Engineer: The starting design is an antibody Fv against GrlR, a type III secretion system negative regulator from Variovorax.

Target: MKNGIYESTFTTNVGNLGKGTILINRNLFVGADALHFYRGEIDRSDGELNVLMEVTRHNFAADSPLGRDPIFTLNWSGTSLGNETFKLSCEPAGSGVRIYASGTLLKAFE

Starting design: VH: QITLKESGPTLVKPTQTLTLTCTFSGFSSSTEVMRISWIRQPPGKALEWLALIDDDDNKYNNPSLKSRLTVTKDTSKNQVVLTMTNMDPVDTATYYCARVWAYYILKYWGQGTLVTVSS VL: DIQMTQSPSSLSTSVGDRVTITCRASQGIYKRLAWYQQKPGKAPKLLIYEANLLRSGVASRFSGSGSGTDFTFTISSLQPEDVATYFCQQTLELPLTFGQGTKLEIK

Folding the sequences together gives this model.
Amino acid sequence: MKNGIYESTFTTNVGNLGKGTILINRNLFVGADALHFYRGEIDRSDGELNVLMEVTRHNFAADSPLGRDPIFTLNWSGTSLGNETFKLSCEPAGSGVRIYASGTLLKAFE
Amino acid sequence: QITLKESGPTLVKPTQTLTLTCTFSGFSSSTEVMRISWIRQPPGKALEWLALIDDDDNKYNNPSLKSRLTVTKDTSKNQVVLTMTNMDPVDTATYYCARVWAYYILKYWGQGTLVTVSS
Amino acid sequence: DIQMTQSPSSLSTSVGDRVTITCRASQGIYKRLAWYQQKPGKAPKLLIYEANLLRSGVASRFSGSGSGTDFTFTISSLQPEDVATYFCQQTLELPLTFGQGTKLEIK
Repeated sequence: MKNGIYESTFTTNVGNLGKGTILINRNLFVGADALHFYRGEIDRSDGELNVLMEVTRHNFAADSPLGRDPIFTLNWSGTSLGNETFKLSCEPAGSGVRIYASGTLLKAFE
Repeated sequence: QITLKESGPTLVKPTQTLTLTCTFSGFSSSTEVMRISWIRQPPGKALEWLALIDDDDNKYNNPSLKSRLTVTKDTSKNQVVLTMTNMDPVDTATYYCARVWAYYILKYWGQGTLVTVSS
Repeated sequence: DIQMTQSPSSLSTSVGDRVTITCRASQGIYKRLAWYQQKPGKAPKLLIYEANLLRSGVASRFSGSGSGTDFTFTISSLQPEDVATYFCQQTLELPLTFGQGTKLEIK
């Protein structure tokens, strides 16, 4: 993955959850959308993309589609396509719902 | 794939200084921030954390051993070095290096090296 | 420092049985807990992180649960290759601290 700014679209099998902006620098990232902050770490060493993401709610004016917890952790797995796109999925513990993230590079840092 | 391997002496006399090297491979420094930790395990006993060093050269030692431990790195050789002074028979253990992932998770471990401290 | 207390210290059971191991932290650690498997003469292997997330490639019979101070590790149906020592680690802060381990054997 190139270092840069990515747009990530979050979906489920029943609809679109919205978009977020993610800054990736090496194996680290931070990001946000209208409701949440994201931060975490990427690992490629197990033959696939594994992403541990901490989600912190910053906006309580509307219900979050990710539940009521103010802070929680998601584990994403998936692939990158070249150095500029990624496709990830996770199933939050106990949810029974799979969430998908598709990301595309908007601007490289170098 | 990432690998880590510990190397150094397997027998040390009491009061001597132990120097262990962790050599790692399987990733690009341009694409990964690297944190390495040293852990030991006395035979039949629990693991004990020793030290951690990161890419920004921040160094953290177990407070119970702080004055005895030095951790350094050589990024050109993909190596992290642990030095432990004034060895004692109670320091007999298998010594591991491990790659630290998010939240201090020890995701990748070397095979370990047994260091025996005896007269 | 955060102390990790693990129980039982050893467990002997039969192939196919459900195995439960517990780990307790001396103070709240949220979900910052990992579980490791260690076979004799081998390095520890990470199985579970963040209390309940399986590492890629780990069999689905392994699971974890809990938050705060009380955590549980479960093998739903014990297999012969699961004979090992299992231990927990808090991943919240330095110094890193570990449970004493649970030696799992087959009757």

How does it sit?

Analyst: The structures and outcomes here are model predictions, so experiments might show something different. Numbering runs sequentially along each chain, and antibody residues are marked heavy or light.

CDR-H3 lies across the target's strands, with heavy W101 against target E41, D43 and L52, and heavy Y103 reaching target L52 and E54. CDR-H1 meets target R26, N27 and L28. Around them, heavy R35, heavy K107, light R32 and light R55 form salt bridges with target E41, D43, E54 and D46, respectively.

Engineer: What happens with heavy A102P and light Y49R?

Analyst: The model makes this mutant much less likely to bind and cannot place it reliably. Heavy A102 had a backbone hydrogen bond to target E41, which proline may disrupt. Light Y49, in the framework, lay against target L52, where a charge may fit poorly. Either change could be responsible.

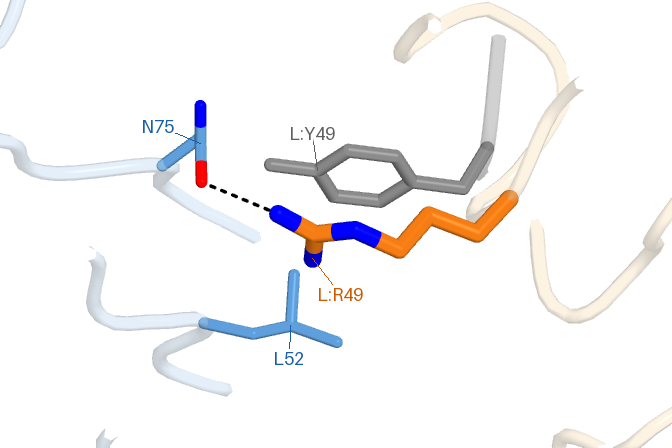
Light Y49R near target L52 and N75, with the old side chain gray, the new one orange and target residues blue. Each close-up shows one of several predicted models, with close polar atoms joined by dashes; the text goes by what most predictions agree on, which may be fewer bonds.

Engineer: And heavy E32W with light S56L?

Analyst: Predicted binding becomes far less likely, with no dependable pose. Heavy E32 touched target N27, and light S56 hydrogen-bonded to target E48. Larger hydrophobic groups may suit these polar loops badly.

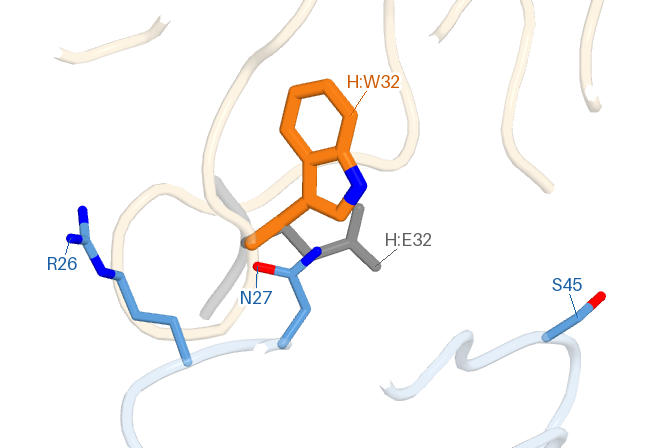
Heavy E32W beside target R26, N27 and S45.

Engineer: What about heavy S29P with light Y30N?

Analyst: This one is more likely to bind, by the model, and becomes the current lead. The contacts don't explain why: heavy position 29 in CDR-H1 only grazes target R26 either way, and light position 30 in CDR-L1 makes no lasting contact.

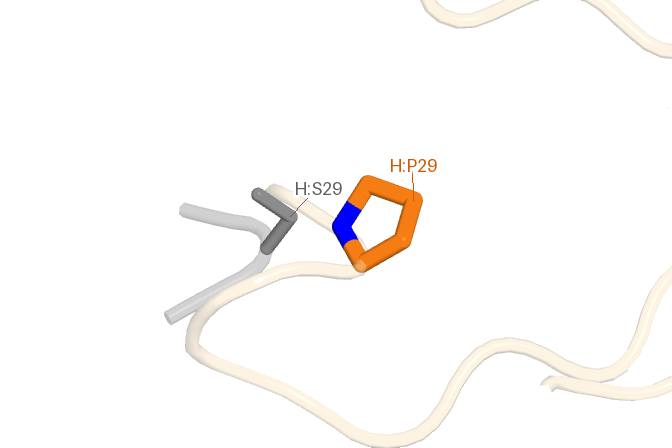
Heavy S29P, with no target residue near enough to draw.

Engineer: On that lead, how does heavy K107H with light Y49L/R55K fare?

Analyst: It is less likely to bind, the model says. Heavy K107 bridged target D43 and D46, whereas histidine keeps only a hydrogen bond to the former. Light K55 loses arginine's salt bridge to target D46, and light L49 loses tyrosine's hydrogen bond to target N75. Poorer pairing with the acidic patch is a plausible cause.

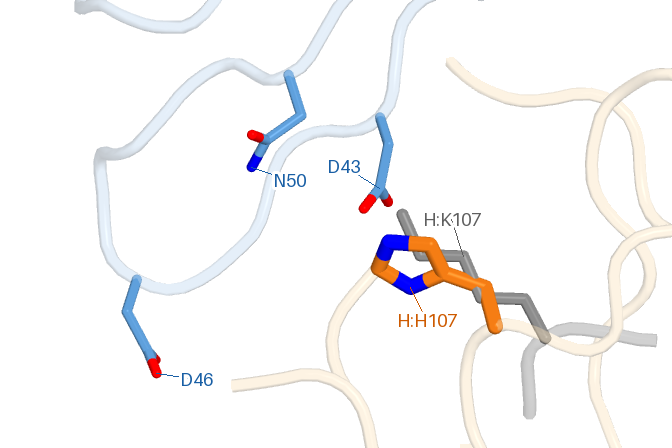
Heavy K107H with target D43, D46 and N50.

Engineer: Heavy V100I with light Y49F/S56D?

Analyst: The predicted chance of binding is about the same, so the lead stays. Heavy position 100 remains out of contact, light F49 keeps a ring against target L52, and light D56 hydrogen-bonds to target N50 and S77 instead of E48. Heavy R99 gains a salt bridge while heavy K107 loses one, so the shifts may cancel.

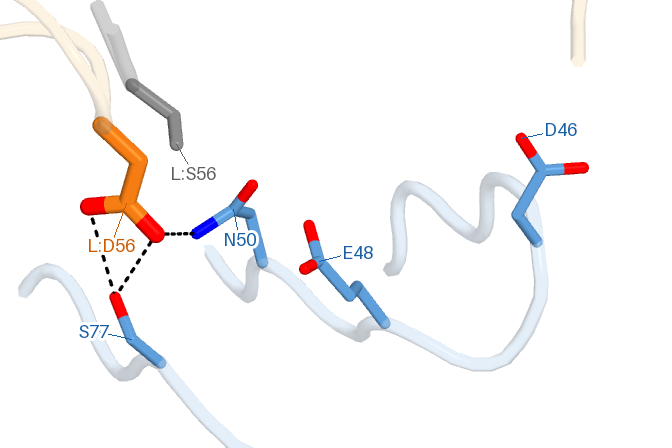
Light S56D among target D46, E48, N50 and S77.

Engineer: What does heavy D55A/Y103I do?

Analyst: It lowers the modelled likelihood of binding. Alanine removes the CDR-H2 salt bridge to target R26. Isoleucine gives up tyrosine's packing against target L52 and its hydrogen bond to target E54. New polar contacts elsewhere apparently don't compensate.

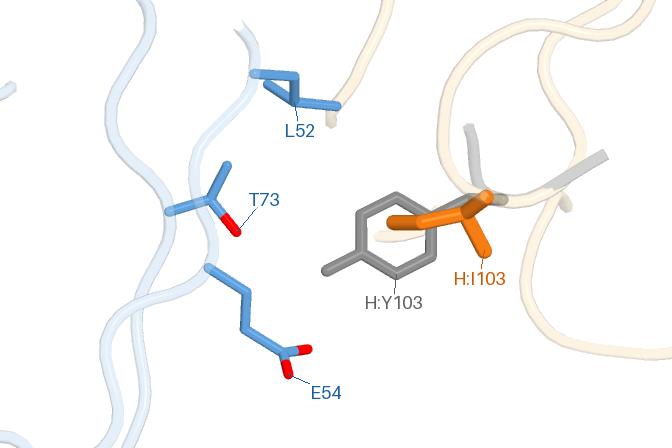
Heavy Y103I near target L52, E54 and T73.

Engineer: And heavy P29W/V33L/V100H?

Analyst: By the model, binding is less likely than with the current lead. Heavy W29 and L33 keep their predecessors' contacts, and heavy H100 just brushes target E41. The bridge from heavy D55 to target R26 disappears, but the contacts offer no clear cause.

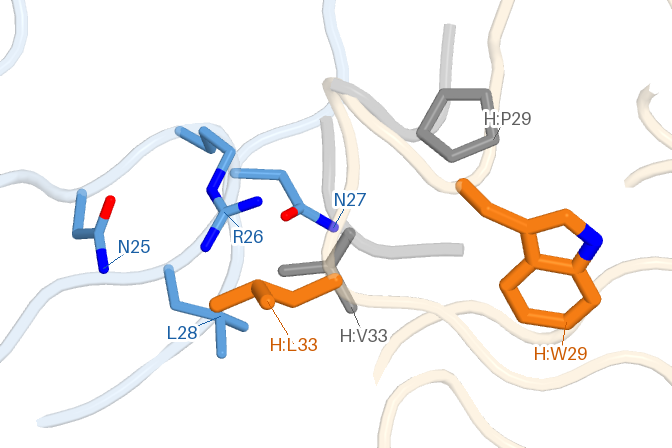
Heavy P29W/V33L beside target N25, R26, N27 and L28.

Engineer: How about heavy Y103L with light Y49I/L53I?

Analyst: That mutant is predicted to be much less likely to bind. Heavy L103 still meets target L52 but cannot hydrogen-bond to target E54. Light I49 hardly reaches target L52 or N75, though light I53 stays against the latter. Heavy K107 also loses its bridge to target D46. Replacing both tyrosines may leave target L52 poorly covered.

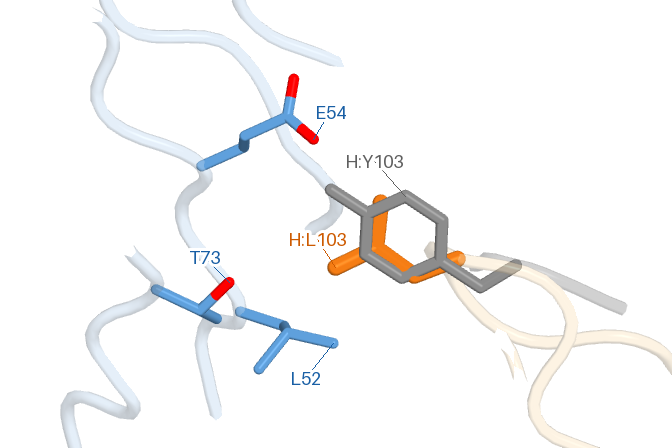
Heavy Y103L with target L52, E54 and T73.

Engineer: Heavy V33W/Y103F with light L53V?

Analyst: The model rates it more likely to bind, and all three changes enter the current lead. Heavy W33 keeps the backbone hydrogen bond to target N27 and offers target R26 and L28 a broader surface, which may help. Heavy F103 rests against target L52 and E54 without the hydrogen bond, and light V53 still touches target N75. Heavy R99 replaces heavy R35 as the partner of target E41, while heavy D55 loses its bridge. No single change can take the credit.

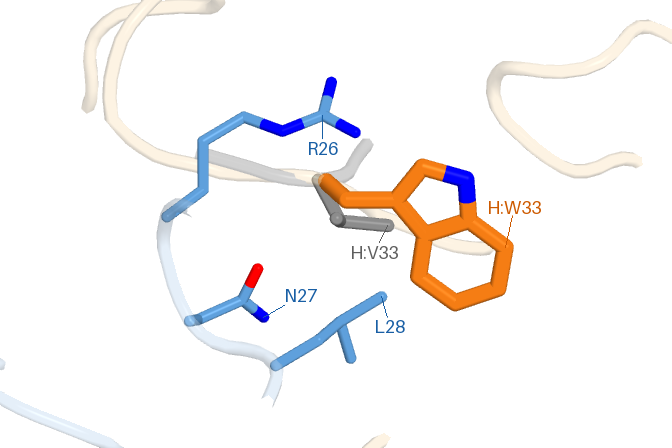
Heavy V33W beside target R26, N27 and L28.

Engineer: What about heavy R35Y alone?

Analyst: Binding becomes less likely in the model. This CDR-H1 arginine only skimmed target E41 in the current lead, and tyrosine makes no stable contact. Direct contacts explain little, though a positive charge near that glutamate may still be useful.

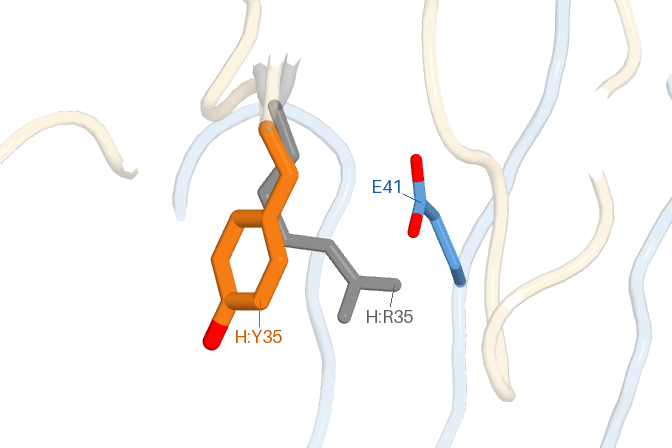
Heavy R35Y near target E41.

Engineer: And heavy R99W with light E50L/N52Y?

Analyst: The prediction puts it below the current lead in likelihood of binding. Heavy W99 loses the salt bridge to target E41, although heavy R35 picks one up. Light L50 touches target T73 but gives up the hydrogen bond there and the packing against target L52. Light Y52 settles against target A93, which seemingly cannot offset the losses.

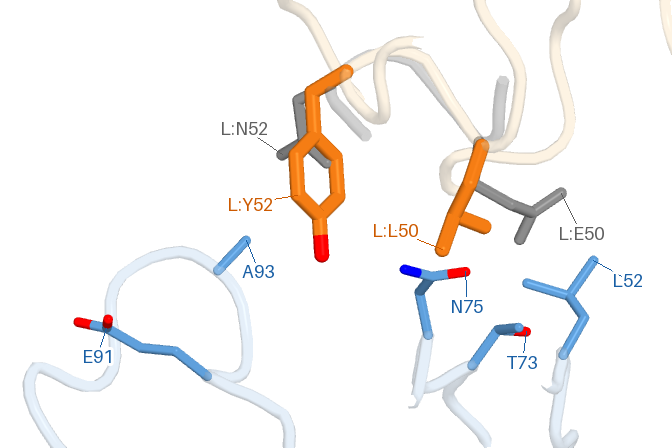
Light E50L/N52Y with target L52, T73, N75, E91 and A93.

Engineer: What does light R55F do?

Analyst: It makes binding far less likely, according to the model. The CDR-L2 arginine paired with target D46, whereas phenylalanine merely grazes target D43. Heavy K107 loses its own bridge to target D46 too. As a lone change, this suggests that the acidic loop needs a positive partner here.

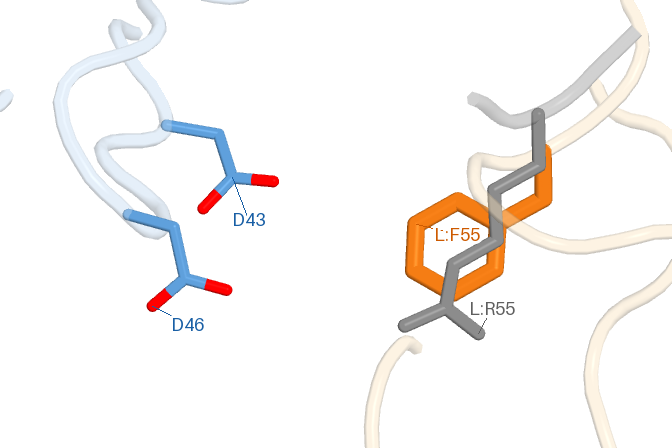
Light R55F beside target D43 and D46.

Engineer: Heavy W101Y with light N52D?

Analyst: Modelled binding is about as likely as before, and neither change is kept. Heavy Y101 still lies against target E41, D43 and L52, trading contact with target N50 and V51 for a hydrogen bond to the target L52 backbone. Light position 52 remains at the fringe, near target A93.

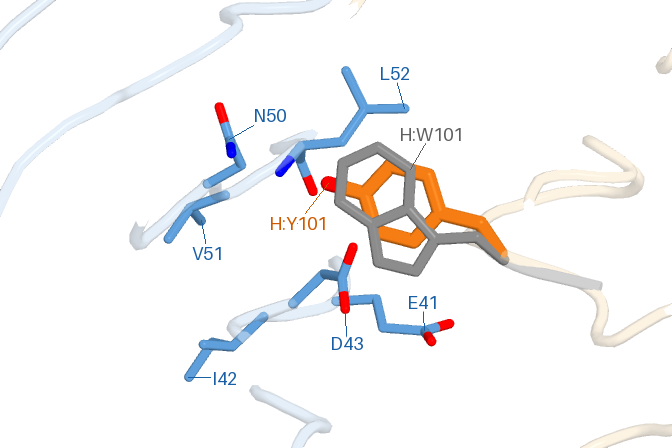
Heavy W101Y among target E41, I42, D43, N50, V51 and L52.

Engineer: How does heavy F103W with light R32Y/Y49N come out?

Analyst: Much less likely to bind, by the model, which finds no trustworthy placement. Light R32 had a salt bridge to target E54 and a hydrogen bond to target T73. Losing that charge could matter, as could crowding where heavy F103 met target L52, or removing the light Y49 ring. Their effects can't be separated.

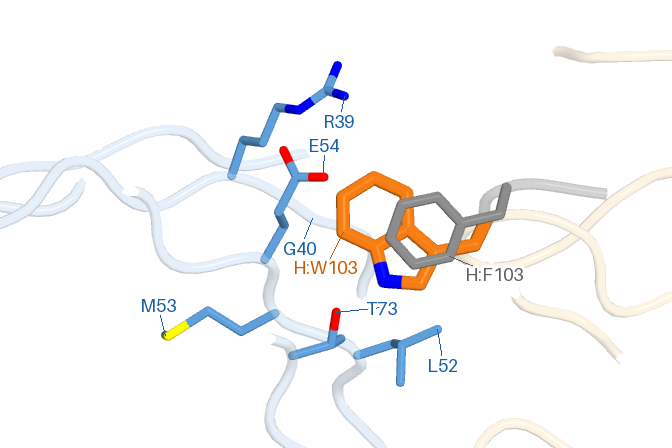
Heavy F103W near target residues including L52, E54 and T73.

Engineer: And heavy F103Y?

Analyst: The model finds it much more likely to bind, making it the current lead. The restored hydroxyl hydrogen-bonds to target E54 while the ring covers target L52 and T73. Heavy W101 gains a hydrogen bond to the target I42 backbone, although light R32 loses its salt bridge. Tyrosine probably suits this spot because it serves a hydrophobic and an acidic neighbor at once. The earlier mutant that introduced phenylalanine may have advanced despite it.

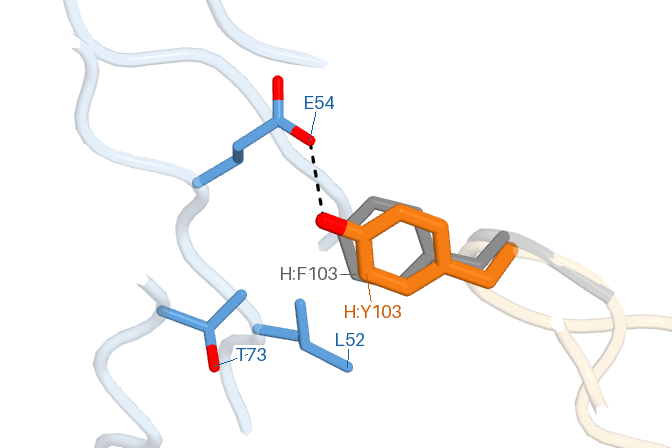
Heavy F103Y with target L52, E54 and T73.

Engineer: What about heavy W101F/K107Y?

Analyst: Its predicted chance of binding falls. Heavy F101 lacks tryptophan's ring NH, loses the hydrogen bond to target I42, and no longer reaches target N50 or V51. Heavy Y107 touches target D43 but forfeits both salt bridges. Each loss may contribute.

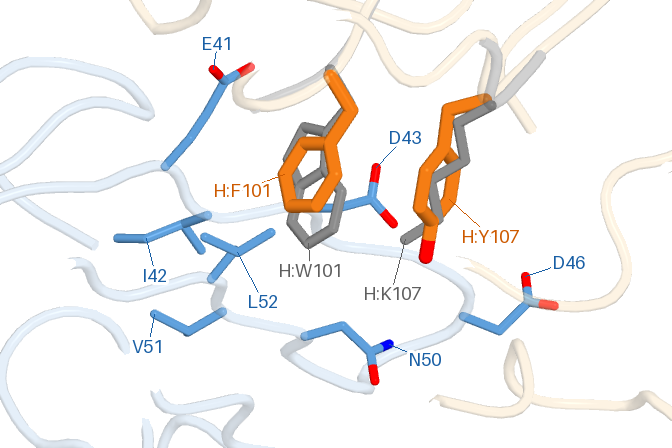
Heavy W101F/K107Y among target E41, I42, D43, D46, N50, V51 and L52.

Engineer: And heavy W101Y by itself?

Analyst: It is less likely to bind than the current lead, by the model. Tyrosine again bonds to the target L52 backbone but loses target I42, N50 and V51. The earlier neutral result included light N52D, and came before tryptophan had its bond to target I42, so there may now be more to lose.

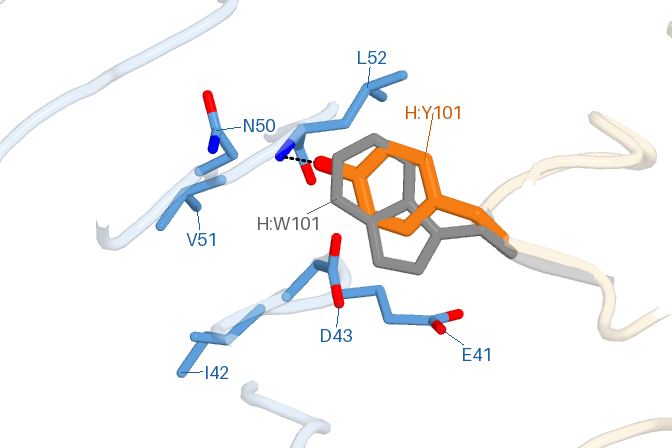
Heavy W101Y beside target E41, I42, D43, N50, V51 and L52.

Engineer: Which design ranks highest overall?

Analyst: The one carrying heavy S29P/V33W and light Y30N/L53V, with tyrosine back at heavy position 103. The model places it confidently and rates it far more likely to bind than the start.

Its sequence: VH: QITLKESGPTLVKPTQTLTLTCTFSGFSPSTEWMRISWIRQPPGKALEWLALIDDDDNKYNNPSLKSRLTVTKDTSKNQVVLTMTNMDPVDTATYYCARVWAYYILKYWGQGTLVTVSS VL: DIQMTQSPSSLSTSVGDRVTITCRASQGINKRLAWYQQKPGKAPKLLIYEANVLRSGVASRFSGSGSGTDFTFTISSLQPEDVATYFCQQTLELPLTFGQGTKLEIK

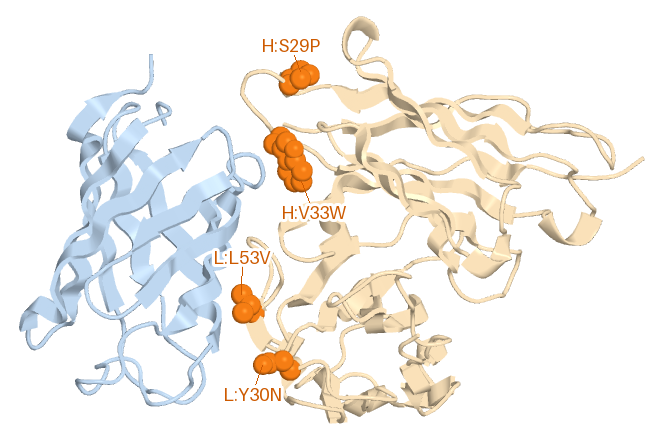
The whole final complex, with the target pale blue, the binder pale orange and side chains that differ from the start as orange spheres.

Engineer: So what does this target want from a binder?

Analyst: The predictions favor aromatic rings around target L52 that can also donate hydrogen bonds: tryptophan at heavy 101, reaching the target I42 backbone, and tyrosine at heavy 103, reaching target E54. They also favor positive charge facing the acids, most clearly light R55 at target D46, along with heavy R35 near target E41.

Support for heavy R99 at target E41, heavy K107 at target D43 and D46, heavy W33 over target R26 and L28, and a ring at light 49 is less certain, since it comes from combined changes. The predictions argue against replacing those basic residues with neutral rings, shrinking heavy W101, or removing the hydroxyl of heavy Y103.